Sequence changes in a designed minibinder against an actinomycete flavodoxin

The target is a flavodoxin from Actinomycetes, possibly a single domain of a longer protein; flavodoxins are small electron carriers that use a bound flavin cofactor. Every structure and every outcome described here is a model's prediction, and none is an experimental measurement.

Target sequence: MTILVTAGSKHGATAEMAQRIGSVIAGRGIEVDVRSPAAIDSVDGYNGFVIGSAVYAGHWTKDVMGFIDRFGSALGSRPVWLFSSGPIGDPPKPDEEPVDVAEITIETMARQHRVFAGCLDKAKLSFGERAIVTAFRAPYGDFRDWAAIEAWGGRRSPTR

Starting binder sequence: MSLAEKLRILERAFRRIDRSELPPDVKANLKAFLAKEVLEKGYTWSEVLGAIKAVIEVYRSGEPFSVPQ

Predicted structure:
């Protein structure tokens, strides 16, 4: 019994969330494979999926959308859980679903989508990304609630 | 890049921002950011335009704190 955990991440913060989710699942005695979306060539060996992404302008990243394009319809007989990284701030703004999530949910037959607060590291941002942060006065910082991420991740197992 | 070139880029950028649908406070913040960045570091018009378009795209999405992570 193996769960695949994969996440679209541009600067690493969401990939860290995927690793932490994988570690919690493994700690419960469930085999887990944590891989970047681009590294996945087959979904046949898995009994469940945790799929997430950082959100940019309301959209999931291109690499995880590529994974969904290739495999999304093949997942629906097995449990699928989705997560998104964002909003940012203290307190975080209320959840708004990324534009892509409704279609992804339908295609994958996902059981749930959860939004977690993210992390915005000034040192990793491009010029255009810094323009966005400054224009909207978005706060820099690490707003991830690791207790919430771990609690959610630990509940991810195939049911019989 | 010369000061004259930097000022021409900023003049062009400010006109583009002024014509945009962005809220006044967002316009002001973006102008201040670009003025500082272009004067200190020098960016091409293509880079500056790309940044302006990225800000407009995020505004249109309704999720202004939604940046890549």
């Amino acid at each position: 019994m193996t769960i695949l955990v994969t996440a679209g991440s541009k600067h690493g913060a969401t990939a860290e969330m995927a690793q932490r989710i994988g570690s919690v699942i493994a700690g419960r005695g469930i085999e887990v494979d944590v891989r970047s979306p681009a590294a996945i060539d087959s979904v046949d060996g898995y009994n469940g999926f945790v799929i997430g992404s950082a959100v940019y302008a309301g959209h999931w990243t291109k690499d995880v959308m590529g994974f969904i394009d290739r495999f999304g319809s093949a997942l629906g007989s097995r449990p699928v859980w989705l997560f998104s990284s964002g909003p940012i701030g203290d307190p975080p703004k209320p959840d708004e679903e990324p534009v892509d999530v409704a279609e992804i949910t339908i295609e994958t037959m996902a059981r749930q989508h959860r939004v977690f607060a993210g992390c915005l590291d000034k040192a990793k941002l491009s010029f255009g990304e810094r323009a966005i942060v400054t224009a909207f006065r978005a706060p820099y910082g690490d707003f991830r609630d690791w207790a919430a991420i771990e609690a959610w991740g630990g509940r991810r197992s195939p049911t019989r | 890049m010369s000061l004259a070139e930097k000022l021409r880029i900023l003049e062009r950028a400010f006109r583009r921002i002024d014509r945009s649908e962005l809220p006044p406070d967002v316009k002001a913040n973006l102008k201040a950011f670009l003025a500082k960045e272009v004067l200190e570091k020098g960016y091409t018009w293509s880079e500056v335009l790309g940044a302006i378009k990225a800000v407009i795209e995020v505004y249109r999405s309704g999720e202004p704190f939604s940046v890549p992570q």

The site combines a target helix, running from about Phe127 to Phe136, with neighbouring loops. In the starting model, helix 2 of the binder lies along this target helix: binder Phe33 packs against target Phe127, Arg130, Ala131 and Thr134, and binder Glu37 forms a salt bridge with target Arg130. Binder helix 3 adds Val55, against target Ala131, Ile132, Ala135 and Phe136. The binder's C-terminal tail, residues 63 to 69, runs over the target loops and ends at Gln69, which hydrogen-bonds with the loop from target Ser9 to Thr14. Each candidate below is built on the incumbent, the best design so far.

1. The first candidate places arginine in place of Glu63, at the start of the binder's tail. Glu63 sits close to target Glu96, a pairing of like charges. Binding to the target is what is examined for this variant, and the predicted result is a gain over the incumbent. Arg63 forms a salt bridge with target Glu96, hydrogen-bonds to the backbone of target Glu97 and packs on target Gly58. Replacing repulsion with attraction is the likely reason. The mutation is carried forward.

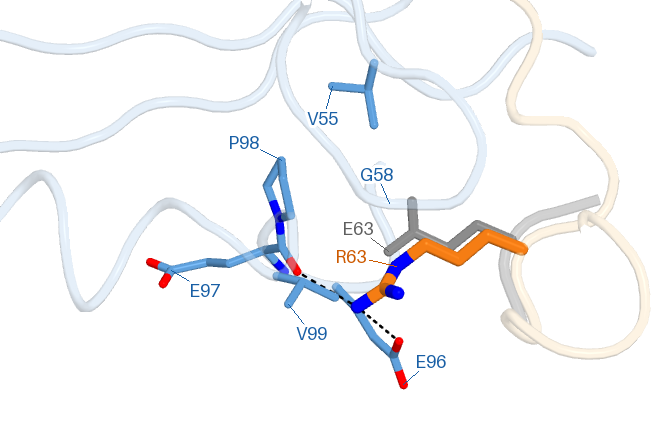
Close-up of arginine (orange) in place of Glu63 (gray), with target residues (blue) including Gly58, Glu96 and Glu97. In every panel, a dashed line is a polar contact in that particular model; the text counts only contacts that most of the models share.

2. The next candidate has phenylalanine in place of Glu47, in binder helix 3, where the glutamate only grazes target Phe127. If this mutation is engineered into the binder, the target is expected to find it an unchanged partner. Phe47 packs more fully on target Phe127, yet binder Ser66 loses its packing on target Tyr56. The extra aromatic contact seems to bring little at this edge, and the incumbent stays.

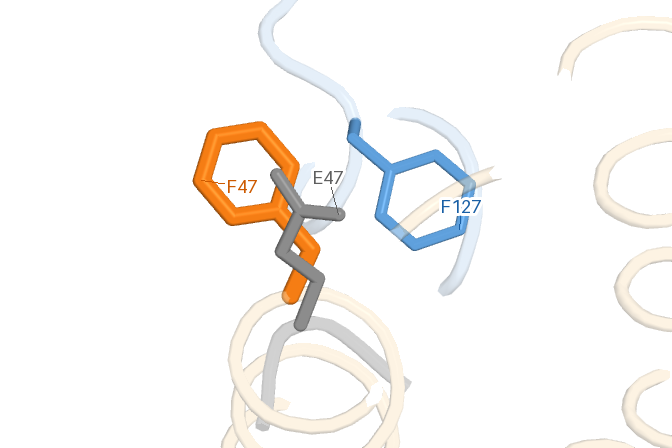
Close-up of phenylalanine in place of Glu47, with target Phe127.

3. Three tail mutations come together: phenylalanine in place of Pro64, tryptophan in place of Phe65 and proline in place of Ser66. Pro64 packs on target Phe136, and Phe65 on target Ile88, Ala138 and Pro139; the Ser66 side chain hydrogen-bonds to the backbone of target Val55, Ala57 and Gly58. Once all three are introduced, the interaction between binder and target is predicted to strengthen. Trp65 now packs across target Val55 to Gly58, Gly86, Pro87, Pro94, Glu96 and Pro98, and hydrogen-bonds to target Glu96. Phe64 covers target Phe136 and Ala138, while Pro66 makes only slight contact. The broad surface of tryptophan may outweigh the lost serine bonds, but the three effects are not separated here. All three are carried forward.

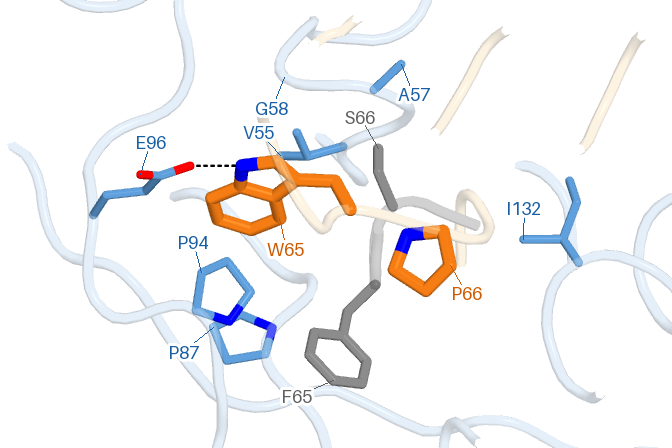
Close-up of tryptophan in place of Phe65 and proline in place of Ser66, the old binder laid onto the new pose, with target residues including Val55, Ala57, Pro94 and Glu96.

4. This candidate carries phenylalanine in place of Val55, which packs from binder helix 3 on target Ala131, Ile132, Ala135 and Phe136. The mutation yields a binder that, compared to the incumbent, is predicted to grip the target far less firmly. Phe55 touches the same four target residues, but binder Val26 loses its packing on target Ala135 and Phe136. The larger ring probably crowds a space that valine fills. The incumbent stays.

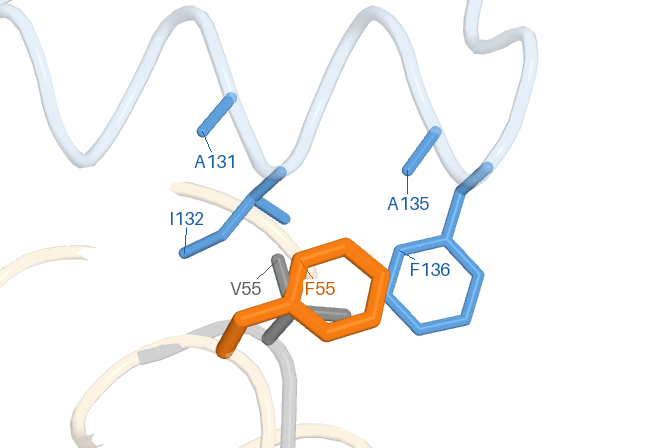
Close-up of phenylalanine in place of Val55, with target Ala131, Ile132, Ala135 and Phe136.

5. Three mutations are combined: arginine in place of Asn29, alanine in place of Val55 and serine in place of Glu57. The Asn29 side chain hydrogen-bonds to the backbone of target Ala135, Val55 packs on the target helix, and Glu57 hydrogen-bonds to target Tyr56. The variant is annotated, by prediction, as affinity-lowering. Arg29 keeps the bond to target Ala135, but Ala55 barely reaches target Ile132 and Phe136, and Ser57 has no steady target contact. Lost side-chain bulk at position 55 is a plausible contributor, though this candidate cannot isolate it. None is kept.

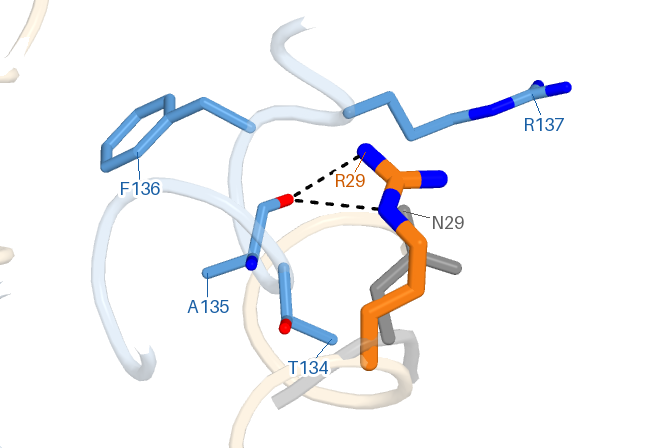
Close-up of arginine in place of Asn29, with target Thr134, Ala135, Phe136 and Arg137.

6. Asparagine in place of Arg12 alters binder helix 1, where the arginine has no steady contact with the target. Shown here is this binder carrying Asn12, which is predicted to match the incumbent in binding the target. Asn12 makes no steady contact either, so a change this far from the interface plausibly matters little. The incumbent stays.

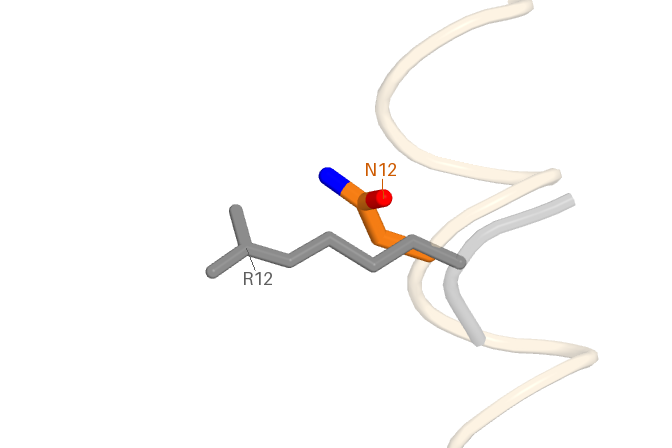
Close-up of asparagine in place of Arg12, with no target residue close enough to be drawn.

7. The next candidate joins tyrosine in place of Val26, leucine in place of Glu37 and arginine in place of Glu47. Val26 packs on target Ala135 and Phe136, Glu37 holds its salt bridge with target Arg130, and Glu47 packs on target Phe127. Binding is examined for the triple variant, and the predicted result is a loss relative to the incumbent. Tyr26 keeps only target Phe136; Leu37 and Arg47 still pack on target Phe127. Leucine has no charge with which to pair with target Arg130, a likely cost, but the blame cannot be divided. The incumbent stays.

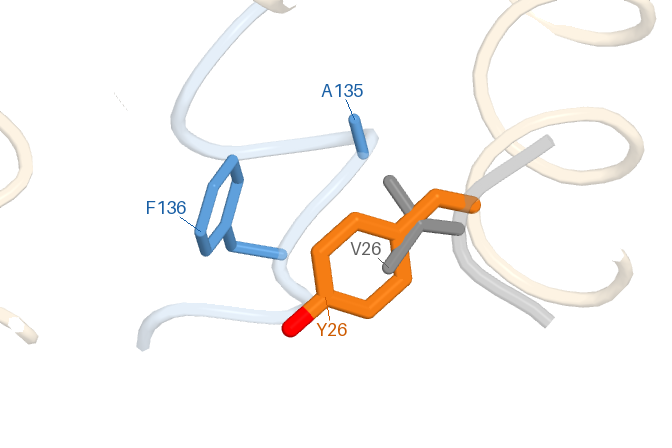
Close-up of tyrosine in place of Val26, with target Ala135 and Phe136.

8. Here aspartate in place of Lys41 is joined by methionine in place of Phe64 and leucine in place of Trp65. Lys41 lies near the like-charged target Arg130, Phe64 packs on target Phe136 and Ala138, and Trp65 spans the target loops. If these mutations are engineered into the binder, the target is expected to find it a looser partner. Asp41 and Met64 have no steady target contact, and Leu65 barely meets target Val55. The loss of aromatic surface in the tail is a reasonable suspect, with no single mutation isolated. The incumbent stays.

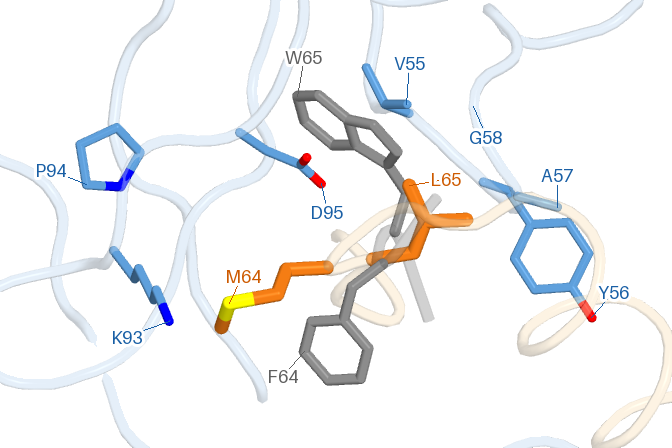
Close-up of leucine in place of Trp65 and methionine in place of Phe64, with target residues including Val55, Ala57, Lys93 and Pro94.

9. Arginine in place of Asn29 now stands alone; the asparagine packs on target Ala135 and Arg137 and hydrogen-bonds to the backbone of target Ala135. Once it is introduced, the interaction between binder and target is predicted to persist unaltered. Arg29 keeps these contacts, which may offset its like charge near target Arg137. The loss in candidate 5 therefore points towards the changes at positions 55 and 57, singly or together. The incumbent stays.

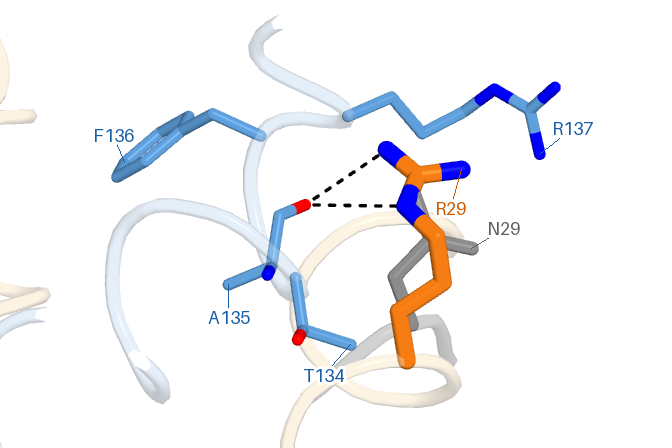
Close-up of arginine in place of Asn29 as a single mutation, with target Thr134, Ala135, Phe136 and Arg137.

10. Glutamine in place of Pro68 alters the tail, where the proline packs on target Lys10 and Tyr56. The mutation yields a binder that, compared to the incumbent, is predicted to grip the target less firmly. Gln68 hydrogen-bonds to target Ser85 and, through its own backbone, to target Tyr56, but the packing on target Lys10 and Tyr56 disappears. The new polar contacts apparently do not repay the lost packing. The incumbent stays.

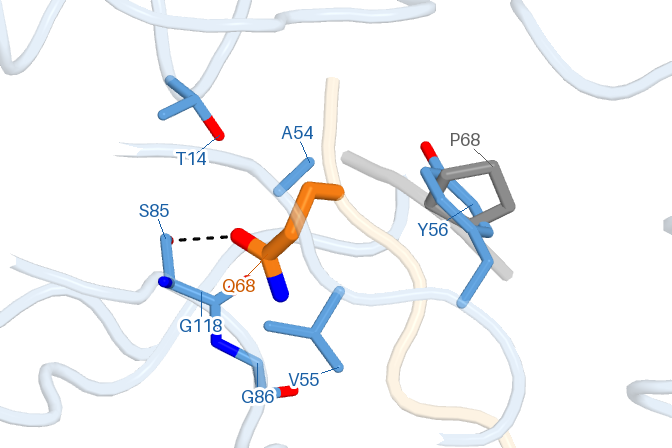
Close-up of glutamine in place of Pro68, the old binder laid onto the new pose, with target residues including Ala54, Tyr56 and Ser85.

11. Leucine in place of Trp65 is tried by itself, against a tryptophan that packs on target loop residues from Val55 to Pro98 and hydrogen-bonds to target Glu96. The variant is annotated, by prediction, as affinity-lowering. Leu65 packs only on target Phe136, and the contacts with the loops are gone. A smaller side chain without a ring probably cannot cover the same surface. The incumbent stays.

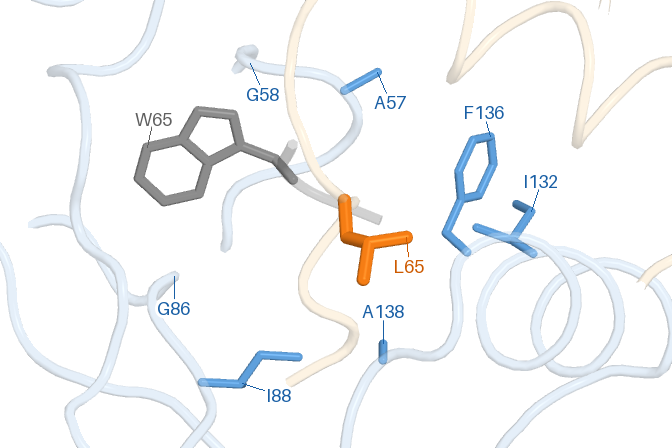
Close-up of leucine in place of Trp65, with target residues including Ala57, Gly86, Ile88 and Phe136.

12. Tyrosine in place of Gln69 changes the last residue. The glutamine's side chain hydrogen-bonds to the backbone of target Gly86 and Cys119, while its backbone bonds with target Ser9 and His11 to Thr14. Shown here is this binder carrying Tyr69, which is predicted to underperform the incumbent by a wide margin. Tyr69 packs on target Ser85, Gly86, Ile88 and Cys119, among others, but keeps backbone bonds only to target Ser9 and Thr14. The bulkier ring likely disturbs the polar network. The incumbent stays.

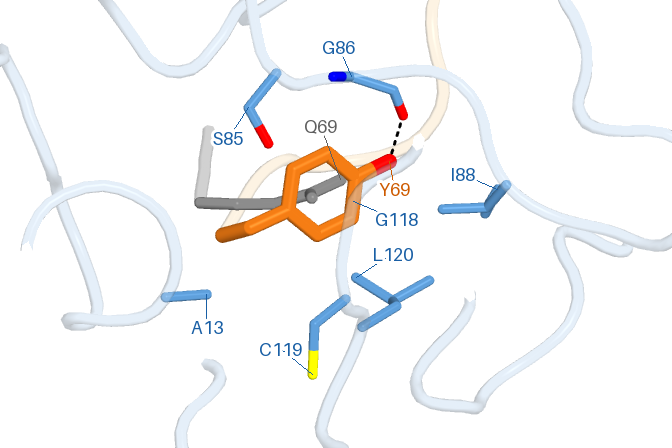
Close-up of tyrosine in place of Gln69, with target residues including Ala13, Gly86, Ile88 and Cys119.

13. Threonine in place of Leu34, leucine in place of Arg63 and aspartate in place of Phe64 arrive together. Leu34 packs on target Phe127, Arg63 pairs with target Glu96, and Phe64 packs on target Phe136 and Ala138. Binding is examined for this triple variant, and the predicted result is a loss relative to the incumbent. Thr34 has no steady target contact, and Leu63 packs on target Glu96 without a salt bridge. Asp64 gains a salt bridge with target Lys93 but lies near the like-charged target Glu96. Lost nonpolar packing and charge pairing may both contribute, in unknown shares. The incumbent stays.

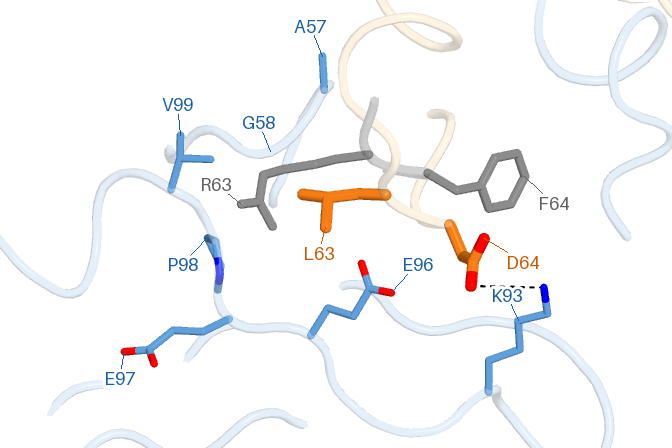
Close-up of leucine in place of Arg63 and aspartate in place of Phe64, with target residues including Lys93, Glu96 and Glu97.

14. Isoleucine in place of Ala51 enlarges a helix 3 residue that packs on target Phe127. If it is engineered into the binder, the target is expected to find it a much looser partner. Ile51 touches target Phe127, Gly128 and Ala131, but binder Tyr43 loses its hydrogen bond to target Arg130 and binder Ala54 its packing on target Ile132. The added bulk probably pushes against a close fit. The incumbent stays.

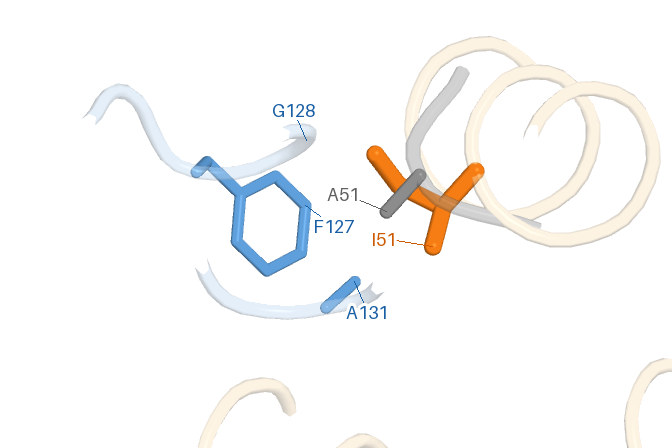
Close-up of isoleucine in place of Ala51, with target Phe127, Gly128 and Ala131.

15. Arginine in place of Leu30, alanine in place of Val48 and proline in place of Val58 are combined. Leu30 and Val48 only graze the target helix, whereas Val58 packs on target Tyr56, Ile132 and Phe136. Once they are introduced, the interaction between binder and target is predicted to weaken greatly. The model settles on no reliable placement for this variant, so its new contacts cannot be read. Proline within helix 3 is a plausible culprit, since it often disrupts helices, but it is not isolated. The incumbent stays.

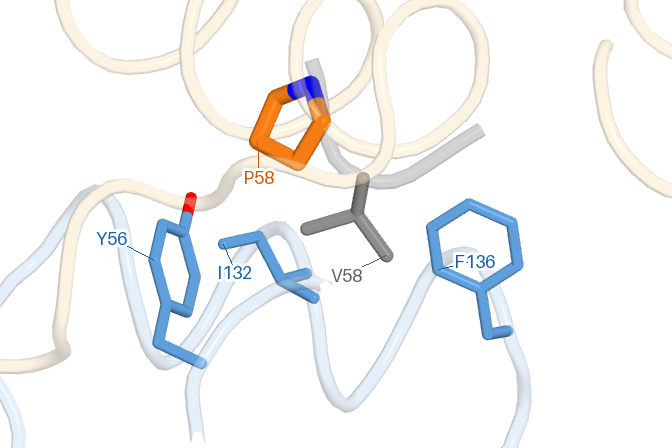
Close-up of proline in place of Val58, the variant laid onto the earlier design's pose, with target Tyr56, Ile132 and Phe136.

16. Threonine in place of Val67 alters a tail residue that packs on target Leu120 and Glu129. The mutation yields a binder that, compared to the incumbent, is predicted to grip the target far less firmly. Thr67 packs instead on target Lys10 and Tyr56, and binder Val58 loses its packing on target Tyr56. Threonine's polar hydroxyl probably suits the nonpolar contact with target Leu120 less well. The incumbent stays.

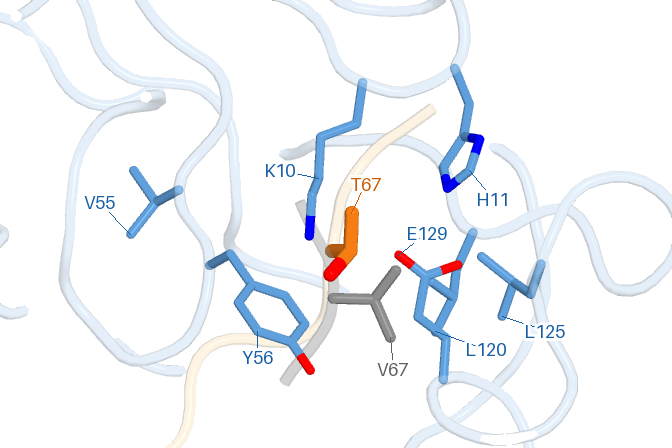
Close-up of threonine in place of Val67, with target residues including Lys10, Tyr56, Leu120 and Glu129.

17. Leucine in place of Val58 alters helix 3, where the valine packs on target Tyr56, Ile132 and Phe136. The variant is annotated, by prediction, as affinity-enhancing. Leu58 packs on target Ala57 and Phe136, and binder Arg63 gains packing on target Ala57 and a hydrogen bond to its backbone. Other contacts are lost, including the bond from binder Glu57 to target Tyr56, so the contacts explain the gain only in part; leucine's larger nonpolar side chain may help. The mutation is carried forward.

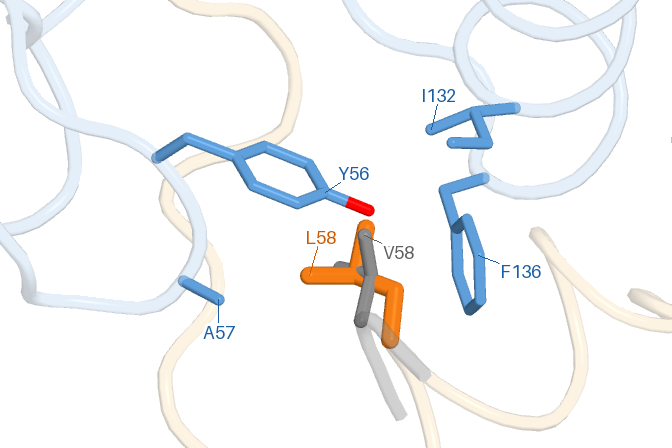
Close-up of leucine in place of Val58, with target Tyr56, Ala57, Ile132 and Phe136.

18. Tyrosine in place of Gln69 returns on the new incumbent, where the glutamine again hydrogen-bonds through side chain and backbone to the surrounding target loops. Shown here is this binder carrying Tyr69, which is again predicted to underperform the incumbent by a wide margin. Tyr69 packs on target Ala13, Ile88 and Leu120, among others, and its side chain bonds to the backbone of target Gly86, but the binder's backbone bonds at this position vanish. As before, aromatic packing seems a poor exchange for the polar network. The incumbent stays.

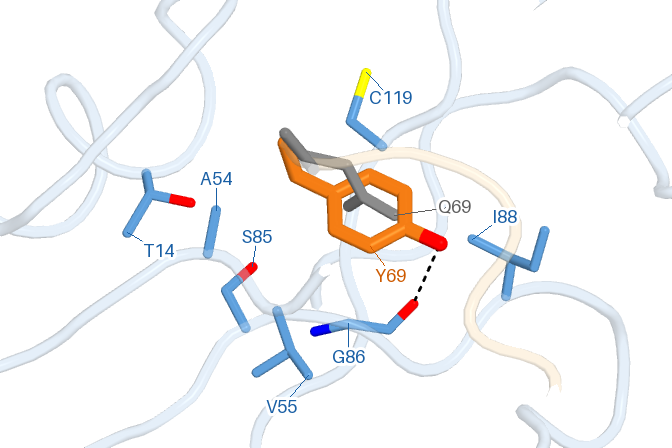
Close-up of tyrosine in place of Gln69 on the later incumbent, with target residues including Thr14, Gly86, Ile88 and Cys119.

19. Proline in place of Ala51 revisits the helix 3 position that packs on target Phe127. Binding is examined for this variant, and the predicted result is parity with the incumbent. Pro51 packs on target Phe127 and Gly128, while binder Tyr43 loses its hydrogen bond to target Arg130 and binder Val55 its packing on target Ala131. The contacts do not explain why these losses cost so little. The incumbent stays.

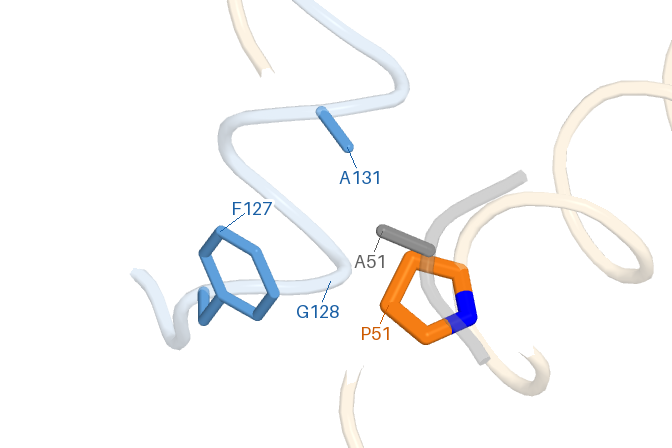
Close-up of proline in place of Ala51, with target Phe127, Gly128 and Ala131.

The overall best is thus the incumbent from candidate 17, which carries Arg63, Phe64, Trp65, Pro66 and Leu58. It is predicted to bind far better than the starting design.

Final binder sequence: MSLAEKLRILERAFRRIDRSELPPDVKANLKAFLAKEVLEKGYTWSEVLGAIKAVIELYRSGRFWPVPQ

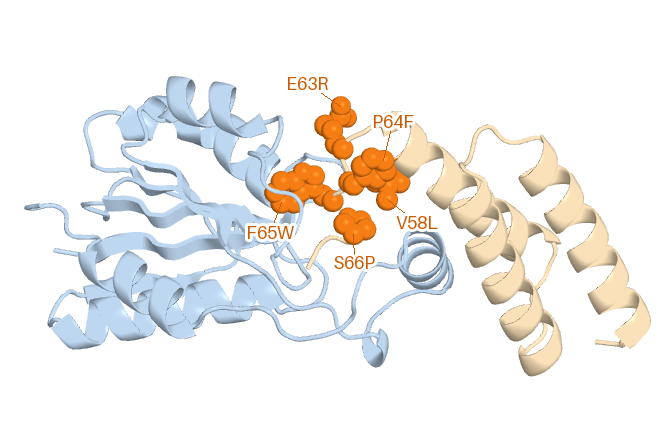
The whole final complex, target in pale blue and binder in pale orange, with the side chains that differ from the start as orange spheres.

Taken together, the predictions favor a binder that covers the target helix with nonpolar side chains and reaches over the neighbouring loops with its tail. Position 65 favors tryptophan, which spreads over target Val55 to Gly58 and Pro94 to Pro98; leucine alone there is costly. Position 63 favors a positive charge facing target Glu96, and glutamate is the poorer choice. Phenylalanine at position 64 belongs to a favorable set, but its own share is unknown.

On binder helix 3, fit matters as much as contact. Position 55 favors valine: phenylalanine is heavily penalized, and alanine appears only in a losing combination. Position 58 favors leucine over valine, while proline there is known only from a failed combination. Position 51 accepts alanine or proline but not the bulkier isoleucine.

At the end of the tail, the predictions favor nonpolar valine at position 67, proline at 68, and glutamine at 69, where side chain and backbone both bond to the target loops. Tyrosine at 69 fails on two backgrounds. On helix 2, keeping Glu37 opposite target Arg130 looks prudent, though its value is not isolated. Positions 12 and 29 tolerate the single changes tried, as does position 47 with phenylalanine, so they offer little leverage. The main things to avoid are excess bulk against the target helix, like charges near target Glu96, and new polar contacts bought with lost packing.